Researcher: The target is a shikimate dehydrogenase family protein from Actinomycetes, possibly a single domain of it: MTGPDISGTTRLYAVLGDPVAQVRAPGLLNPLFARLGTDAVVVPVHVRPDGLAEVVRGLMRAGNVDGLLVTVPHKAAVCALVDELGPTAAVTGTANAVRRRVDGRLYAENFDGLGFVRGQQAADETE

The starting antibody Fv is: VH: QITLKESGPTLVKPTQTLTLTCTFSGFSDPKVVPKMSWIRQPPGKALEWLASILSEAVKQYNPSLKSRLTVTKDTSKNQVVLTMTNMDPVDTATYYCARTKLFIFDYWGQGTLVTVSS VL: DIQMTQSPSSLSTSVGDRVTITCRASQDIRDWLAWYQQKPGKAPKLLIYDADTRESGVASRFSGSGSGTDFTFTISSLQPEDVATYFCQQNYDAHPTFGQGTKLEIK

Folding the sequences together gives this model.
């Protein structure tokens, strides 16, 4: 009975919320990463609304942070902190995920848990 | 290649409403909705950010000008439209549209000079 | 609003000289600052972002440094094509603001 084996090569994902003690994404996604053989971990990060911009920009500059998950109360505010929206986020004004493009621009959209793992990563990030 | 082009009137009388259109093209994924911004520059003065838009649901305005500004986006035409009410001679400036990257502006249109005079 | 103050307002130097322009923010903006070049009659061109990171395709003679409130832009060896007005811009919050500019001329 051991937790994930985290090393310097592990990819990080953060779940941003206020509060975060109750968030389910780590318990759902970390076992999925393990079953897929993916060296990645999802961690909860407690962020107050007035710190959201700084945390998003800081985390997405970190070389081993591959994405953010976004929950209450940040799903609307995060849309103003990115450079591009997917079709669902553009209509709703809310997003539950943020990813980095190859040129460093930030992209937000709404995914379910499996959709986040499989995402539009290859097609959108190359152009 | 990414291109941005501003269009609209070059002369406006005081109190009139200015409408400018930015037409953009060359973005690689038509399903992706990029953030576009309007910035102006009075002759010989600093640049001033006016508004940004990702979609009709996600917009931001310069707080000092918010009551006079409306930005809209027509994704089917790849156009962003800025409307500014109650124009005054101090609003004479070159108006630019730009693409935003992490709150910085990495692609700019050529700009359009709008003169406000009686 | 975050005020950005540049110094000097204008500068005249010789080809080959080192040029230094400073920018001061009215509050701590971390390293979230950009520098732009604007030639007469043209739109600004992004040179530096995150205080010290060169945009792709920008010549290596252009550099930036600083954090917090005090920032410096440097041209290591001035070239004739560098005659322009240079602006700093903070991107710390969702309401970007610009310095008033520094006009650079060659003697």
């Amino acid at each position: 009975m051991t937790g994930p084996d985290i090393s310097g090569t592990t990819r990080l994902y953060a779940v941003l919320g206020d509060p975060v003690a109750q968030v389910r994404a780590p318990g759902l996604l970390n076992p999925l990463f393990a079953r897929l053989g993916t060296d990645a971990v999802v961690v909860p990060v407690h962020v107050r609304p007035d710190g959201l911009a700084e945390v998003v920009r800081g985390l997405m500059r970190a070389g081993n942070v591959d994405g953010l998950l976004v929950t209450v109360p940040h799903k609307a505010a995060v849309c103003a902190l990115v450079d591009e929206l997917g079709p669902t986020a553009a209509v709703t004004g809310t997003a539950n995920a943020v990813r980095r493009r190859v040129d460093g621009r930030l992209y937000a959209e709404n995914f379910d848990g499996l959709g986040f793992v499989r995402g539009q990563q290859a097609a959108d990030e190359t152009e | 290649q990414i291109t941005l082009k501003e269009s609209g009137p070059t002369l406006v009388k005081p109190t009139q409403t200015l409408t400018l259109t930015c037409t953009f093209s060359g973005f690689s994924d038509p399903k992706v909705v990029p953030k576009m911004s309007w910035i102006r520059q009075p002759p010989g003065k600093a640049l001033e950010w006016l508004a940004s838009i990702l979609s009709e649901a996600v917009k931001q305005y310069n707080p000092s000008l918010k009551s006079r500004l409306t930005v809209t986006k027509d994704t089917s035409k790849n156009q962003v439209v800025l409307t500014m009410t109650n124009m005054d001679p101090v609003d004479t400036a070159t108006y630019y549209c730009a693409r935003t990257k992490l709150f910085i502006f990495d692609y700019w249109g050529q700009g359009t000079l709008v003169t406000v005079s009686s | 609003d975050i005020q950005m103050t540049q110094s000097p307002s204008s500068l005249s130097t010789s080809v080959g000289d080192r040029v230094t322009i400073t920018c001061r923010a009215s509050q701590d903006i971390r390293d979230w600052l950009a520098w732009y070049q604007q030639k007469p009659g043209k739109a600004p061109k992004l040179l530096i972002y995150d205080a010290d990171t060169r945009e792709s395709g920008v010549a290596s003679r252009f550099s930036g440094s600083g954090s917090g409130t005090d920032f410096t832009f440097t041209i290591s060896s001035l070239q004739p094509e560098d005659v322009a007005t240079y602006f700093c811009q903070q991107n710390y919050d969702a309401h970007p603001t610009f310095g008033q500019g520094t006009k650079l001329e060659i003697k």

Modeller: All structures and binding effects here come from computation, not measurement.

Researcher: The first step is H:Lys31Asn, numbering sequentially along the heavy (H:) and light (L:) chains. Would it be worth keeping for binding?

Modeller: Not especially; predicted binding barely changes. In CDR-H1, H:Lys31 only grazes target Leu85 and Pro87, and asparagine makes no lasting contact, so there seems little to lose. H:Phe103 also slips off target Arg57. The starting design stays.

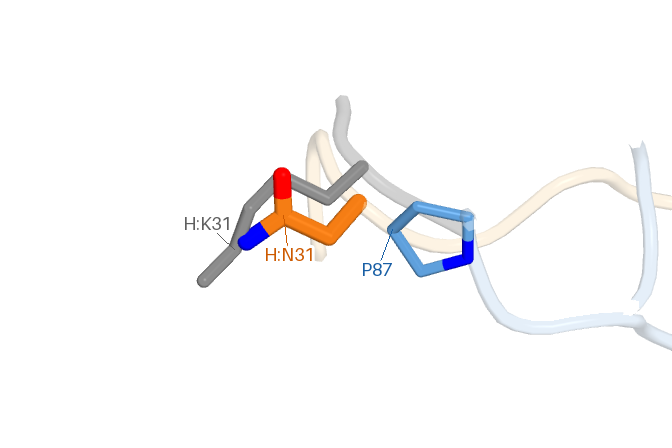
H:Lys31Asn near target Pro87, with the old side chain gray, the new one orange and the target blue. These views use one predicted model apiece and draw its polar contacts as dashes; the text goes by what most predictions agree on, which may be fewer bonds.

Researcher: Is H:Lys101Gln beneficial, detrimental or neutral?

Modeller: Strongly detrimental, as predicted. This CDR-H3 lysine hydrogen-bonds to the backbone of target Asp103 and rests against target Arg105. The glutamine variant cannot be placed reliably on the target, so the cause is unclear. Lysine stays.

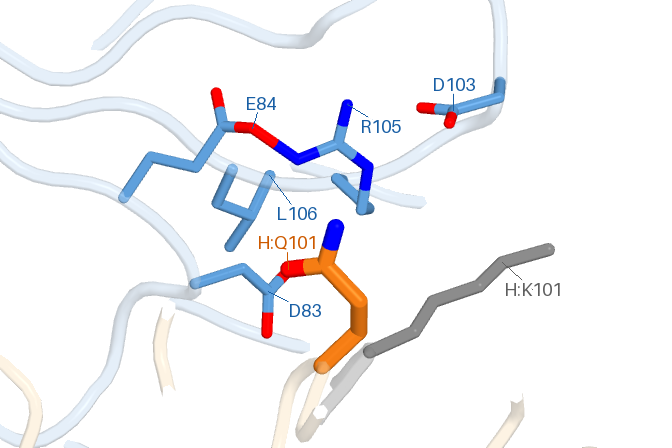
H:Lys101Gln laid onto the earlier pose, near target Asp83, Asp103 and Arg105.

Researcher: Does H:Leu102Gln leave affinity unchanged?

Modeller: No, predicted affinity actually increases. Both residues bond to target Asp83 through their backbone and lie against target Leu106. Glutamine adds side-chain hydrogen bonds to target Asp83 and the backbone of target Leu81, so its amide may suit polar groups that leucine cannot satisfy. Elsewhere, H:Leu54 meets target Asp83 and L:Trp32 leaves target Glu54. This becomes the best design so far.

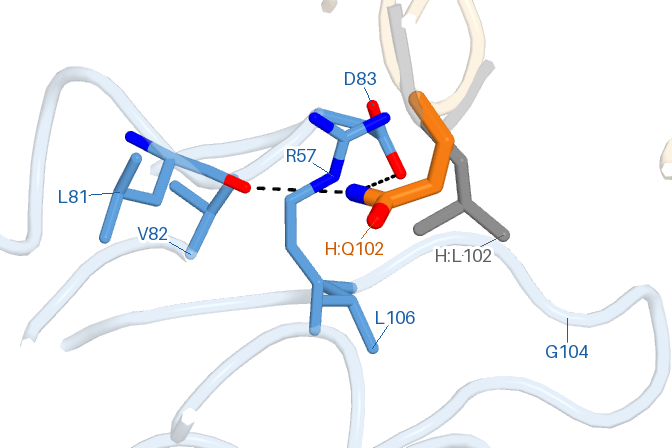
H:Leu102Gln among target Leu81, Asp83 and Leu106.

Researcher: Do H:Glu56Pro, H:Ala57Lys, H:Lys101Met and H:Phe103Gly together improve binding?

Modeller: No, they make predicted binding worse. Glycine removes the ring that lies against target Arg57 and Leu81. Methionine touches target Asp83 and Arg105 but lacks lysine's bond to target Asp103, and H:Gln102 loses its side-chain hydrogen bonds. The two CDR-H2 positions have little or no contact either way. Losing the ring is a plausible cause, but this step cannot isolate it. None is kept.

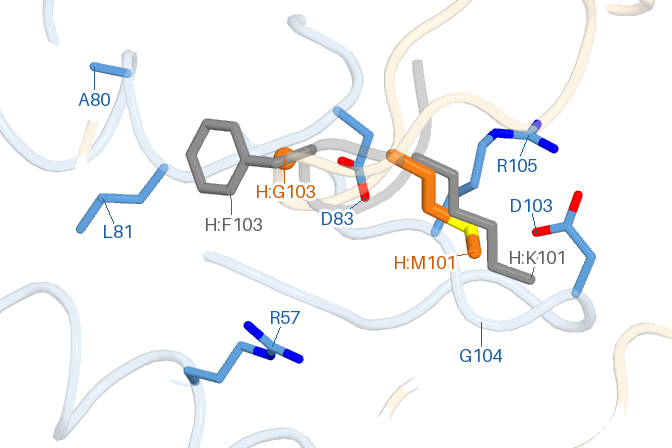
H:Lys101Met and H:Phe103Gly with target Arg57, Leu81, Asp83 and Arg105.

Researcher: Does H:Lys101Arg help or hurt?

Modeller: It helps in the prediction, and joins the best design so far. Arginine stays against target Arg105 while giving up the bond to target Asp103 and the contact with target Gly104. Arginines can stack their flat ends despite sharing a charge, but the contacts alone don't explain the gain.

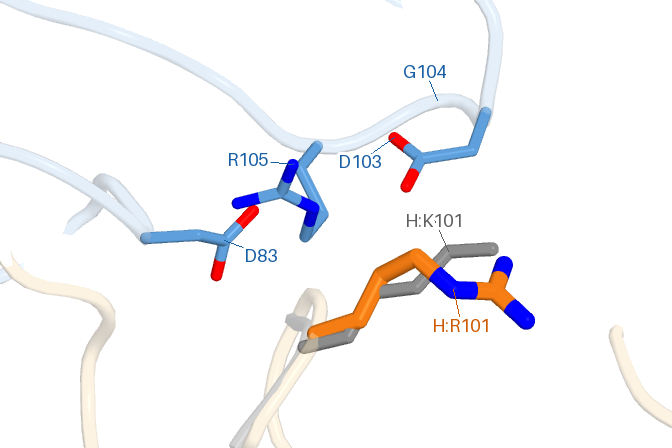
H:Lys101Arg beside target Asp103, Gly104 and Arg105.

Researcher: Is binding diminished with H:Thr100Val?

Modeller: No, modelled binding is about the same. Threonine only brushes target Asp83, and the similarly sized valine brushes target Asp83 and Arg105. H:Gln102 trades its side-chain bonds for one to the backbone of target Gly104, suggesting that its exact partners can vary. The substitution is not adopted at this step.

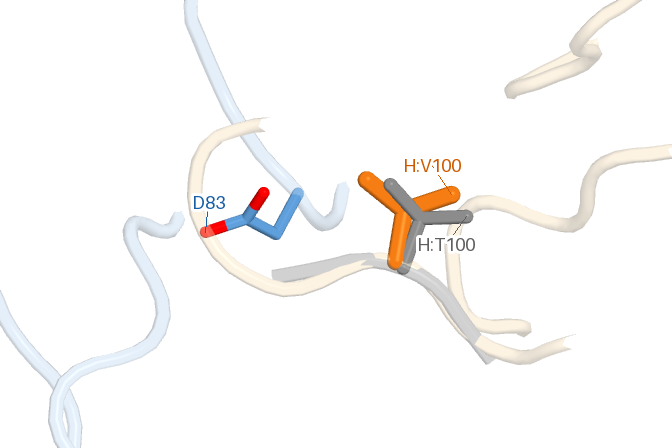
H:Thr100Val next to target Asp83.

Researcher: If H:Val32Lys were adopted, would it be worth keeping?

Modeller: No, predicted binding declines sharply. This CDR-H1 valine nestles against target Glu84 and Tyr107. Lysine might seem a natural partner for the glutamate, but the variant has no dependable bound arrangement. Perhaps the site prefers a compact, nonpolar side chain. Valine stays.

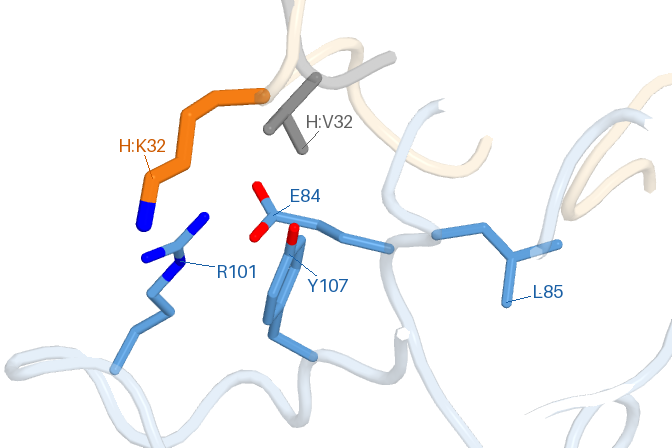
H:Val32Lys laid onto the earlier pose, near target Glu84, Arg101 and Tyr107.

Researcher: Choose one label for H:Pro34Leu, H:Arg99Gly, H:Arg101Pro and L:Asp31Tyr combined: beneficial, detrimental or neutral.

Modeller: Detrimental, by a large predicted margin. Both binder arginines lose their packing against target Arg105. Tyrosine still touches and hydrogen-bonds to target Arg61, but cannot form aspartate's salt bridge. H:Leu34 gains contact with target Glu84, while H:Leu54 loses target Asp83 and Glu84. The glycine and proline changes could also reshape the loops. The blame cannot be apportioned, and all are dropped.

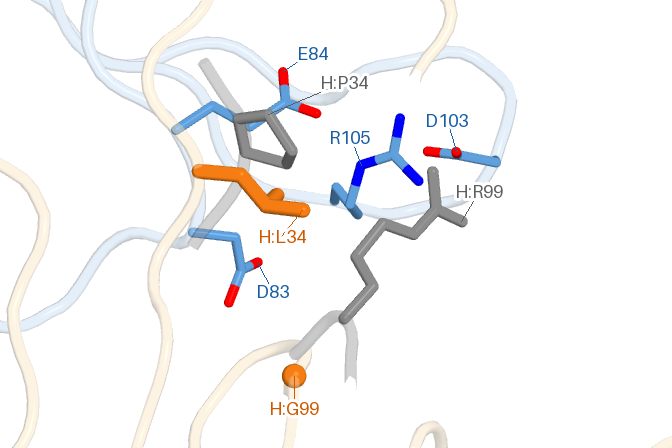
H:Pro34Leu and H:Arg99Gly with target Asp83, Glu84 and Arg105.

Researcher: Do H:Lys35Met, H:Gln102Asp, L:Asp31Gln and L:Asn91Tyr leave affinity intact?

Modeller: No, predicted affinity drops steeply. Beforehand, H:Lys35 and H:Gln102 hydrogen-bond to target Asp83, L:Asp31 pairs with target Arg61, and the L:Asn91 backbone bonds to target Arg57. The variant's placement is too uncertain to read new contacts. Putting an acid beside target Asp83 or removing one beside target Arg61 could hurt, but neither is tested alone. The set is discarded.

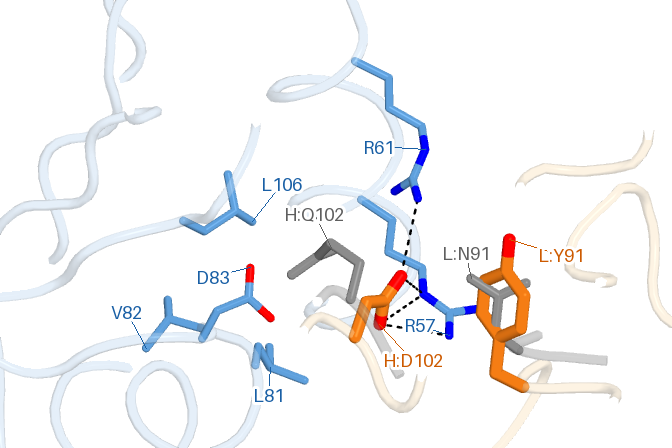
H:Gln102Asp and L:Asn91Tyr with target Arg57, Arg61, Leu81 and Asp83.

Researcher: Does combining H:Val33Tyr, H:Thr100Val, H:Asp106Pro and L:Trp32Tyr improve binding?

Modeller: Yes, in the prediction, and all four enter the best design so far. By now H:Val33 only skims the target. Tyrosine spreads over target Leu85, Gly86, Pro87 and Ala90, and restores the starting design's backbone hydrogen bond with target Leu85. H:Arg99 leaves target Arg105 to form a salt bridge with target Glu84 and a bond to the backbone of target Asp83, while H:Lys31 settles against target Pro87.

The other substitutions leave their own contacts unchanged: H:Val100 brushes target Asp83, H:Pro106 stays clear, and L:Tyr32 lies against target Arg57 and Arg61. The broad ring of H:Tyr33 may contribute, but the gain belongs to the group.

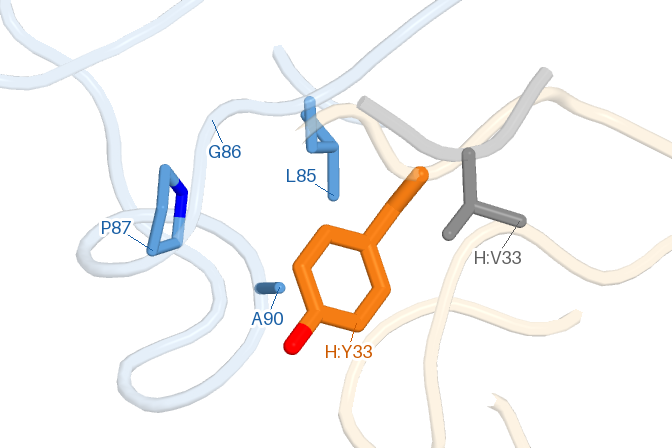
H:Val33Tyr with target Leu85, Gly86, Pro87 and Ala90.

Researcher: Does H:Arg101Leu help or hurt?

Modeller: Neither, as computed. Leucine keeps the contact with target Arg105 and adds target Asp83, so positive charge appears dispensable in this design. Packing may matter more, though that doesn't explain why glutamine fares so poorly. Arginine stays.

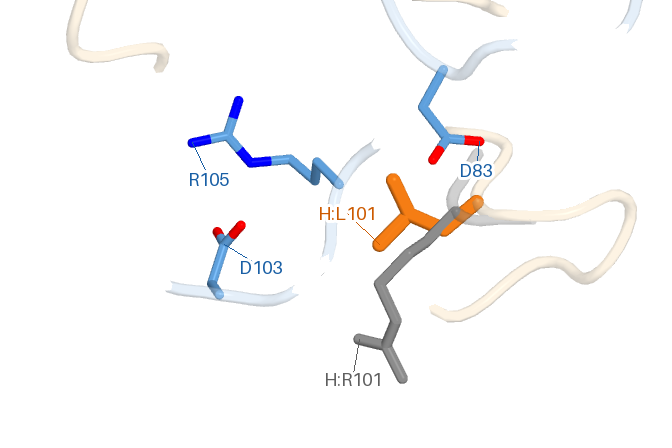
H:Arg101Leu near target Asp83, Asp103 and Arg105.

Researcher: Is binding diminished by the reversal H:Pro106Asp?

Modeller: No, predicted binding holds level. Neither residue has a stable contact with the target. H:Arg99 loses its bond to target Asp83 and gains a salt bridge with target Asp103, and CDR-H1 loses some packing. Proline seems unnecessary for the earlier gain, but remains in place.

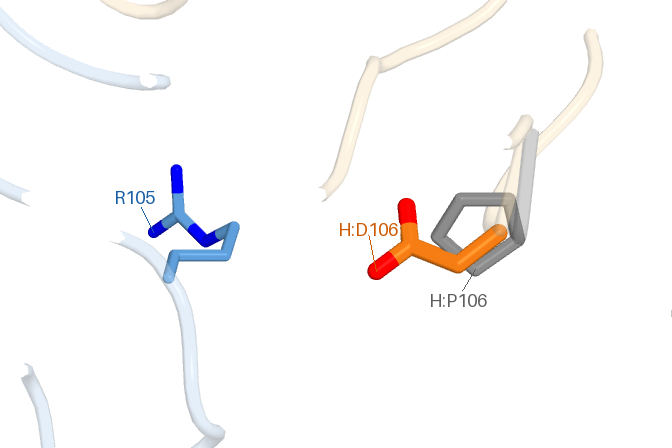
H:Pro106Asp with target Arg105.

Researcher: Would H:Lys31Asp be worth adopting?

Modeller: Not especially; expected binding hardly moves. Either residue leans on target Pro87. Together with the asparagine result, this suggests that charge matters little here. Lysine is retained.

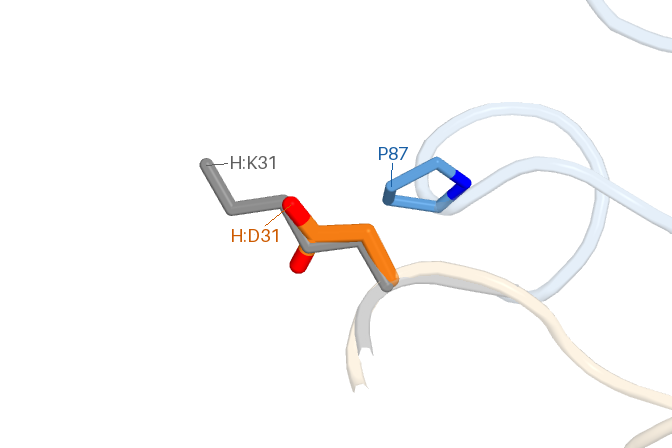
H:Lys31Asp beside target Pro87.

Researcher: Which label fits H:Phe103Trp: beneficial, detrimental or neutral?

Modeller: Neutral, by prediction. Both rings sit against target Arg57 and Leu81, so the larger one reaches no new partner. H:Gln102 again redirects its side chain to the backbone of target Gly104. Phenylalanine stays.

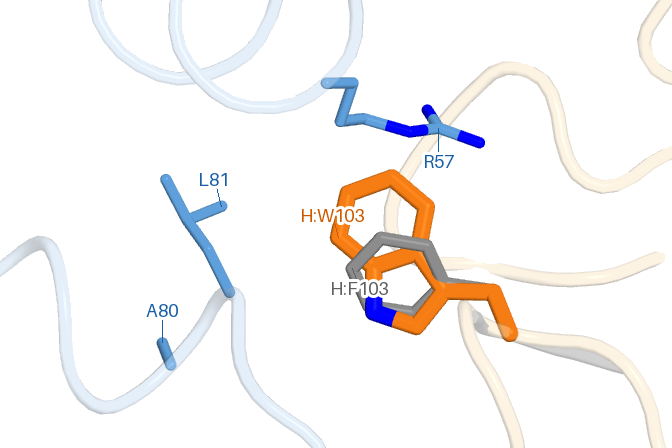
H:Phe103Trp with target Arg57, Ala80 and Leu81.

Researcher: Which design is best overall?

Modeller: The one carrying H:Val33Tyr, H:Thr100Val, H:Lys101Arg, H:Leu102Gln, H:Asp106Pro and L:Trp32Tyr. It is predicted to bind far better than the start, with a confidently modelled interface: VH: QITLKESGPTLVKPTQTLTLTCTFSGFSDPKVYPKMSWIRQPPGKALEWLASILSEAVKQYNPSLKSRLTVTKDTSKNQVVLTMTNMDPVDTATYYCARVRQFIFPYWGQGTLVTVSS VL: DIQMTQSPSSLSTSVGDRVTITCRASQDIRDYLAWYQQKPGKAPKLLIYDADTRESGVASRFSGSGSGTDFTFTISSLQPEDVATYFCQQNYDAHPTFGQGTKLEIK

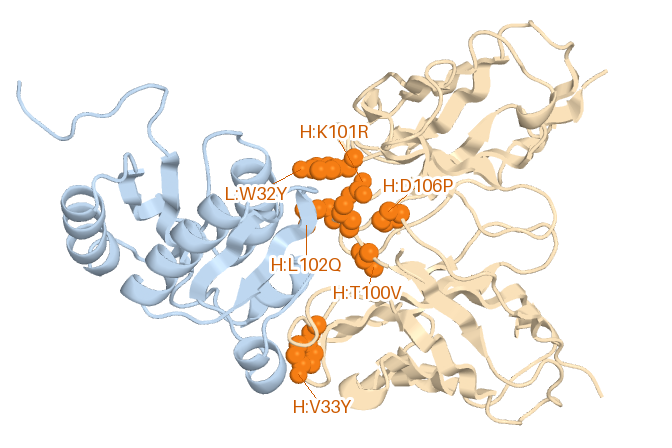
The final complex, with the target pale blue, the binder pale orange and side chains that differ from the start as orange spheres.

Researcher: What does this target want from a binder?

Modeller: The predictions favor a heavy chain that follows the target from Leu81 to Ala90. H:Tyr33 and H:Lys35 pair backbone to backbone with target Leu85 and Asp83. The target's acidic Asp83 and Glu84 are met by a neutral amide at H:102 and an arginine at H:99. Around them lie a compact nonpolar residue at H:32, aliphatic ones at H:54 and H:58, and rings at H:33 and H:103. Arginine or leucine at H:101 covers target Arg105.

The light chain supplies complementary charges, with L:Arg30 facing target Glu54, and L:Asp31 and L:Asp50 facing target Arg61. An aromatic residue at L:32 and the backbones of L:91 and L:92 hold target Arg57.

Positions H:31, H:100 and H:106 tolerate the substitutions tried. The predictions disfavor lysine at H:32 and glutamine at H:101. Less certainly, since the evidence comes from combined substitutions, they also disfavor glycine at H:99 or H:103, an acid at H:102, and loss of the acid at L:31.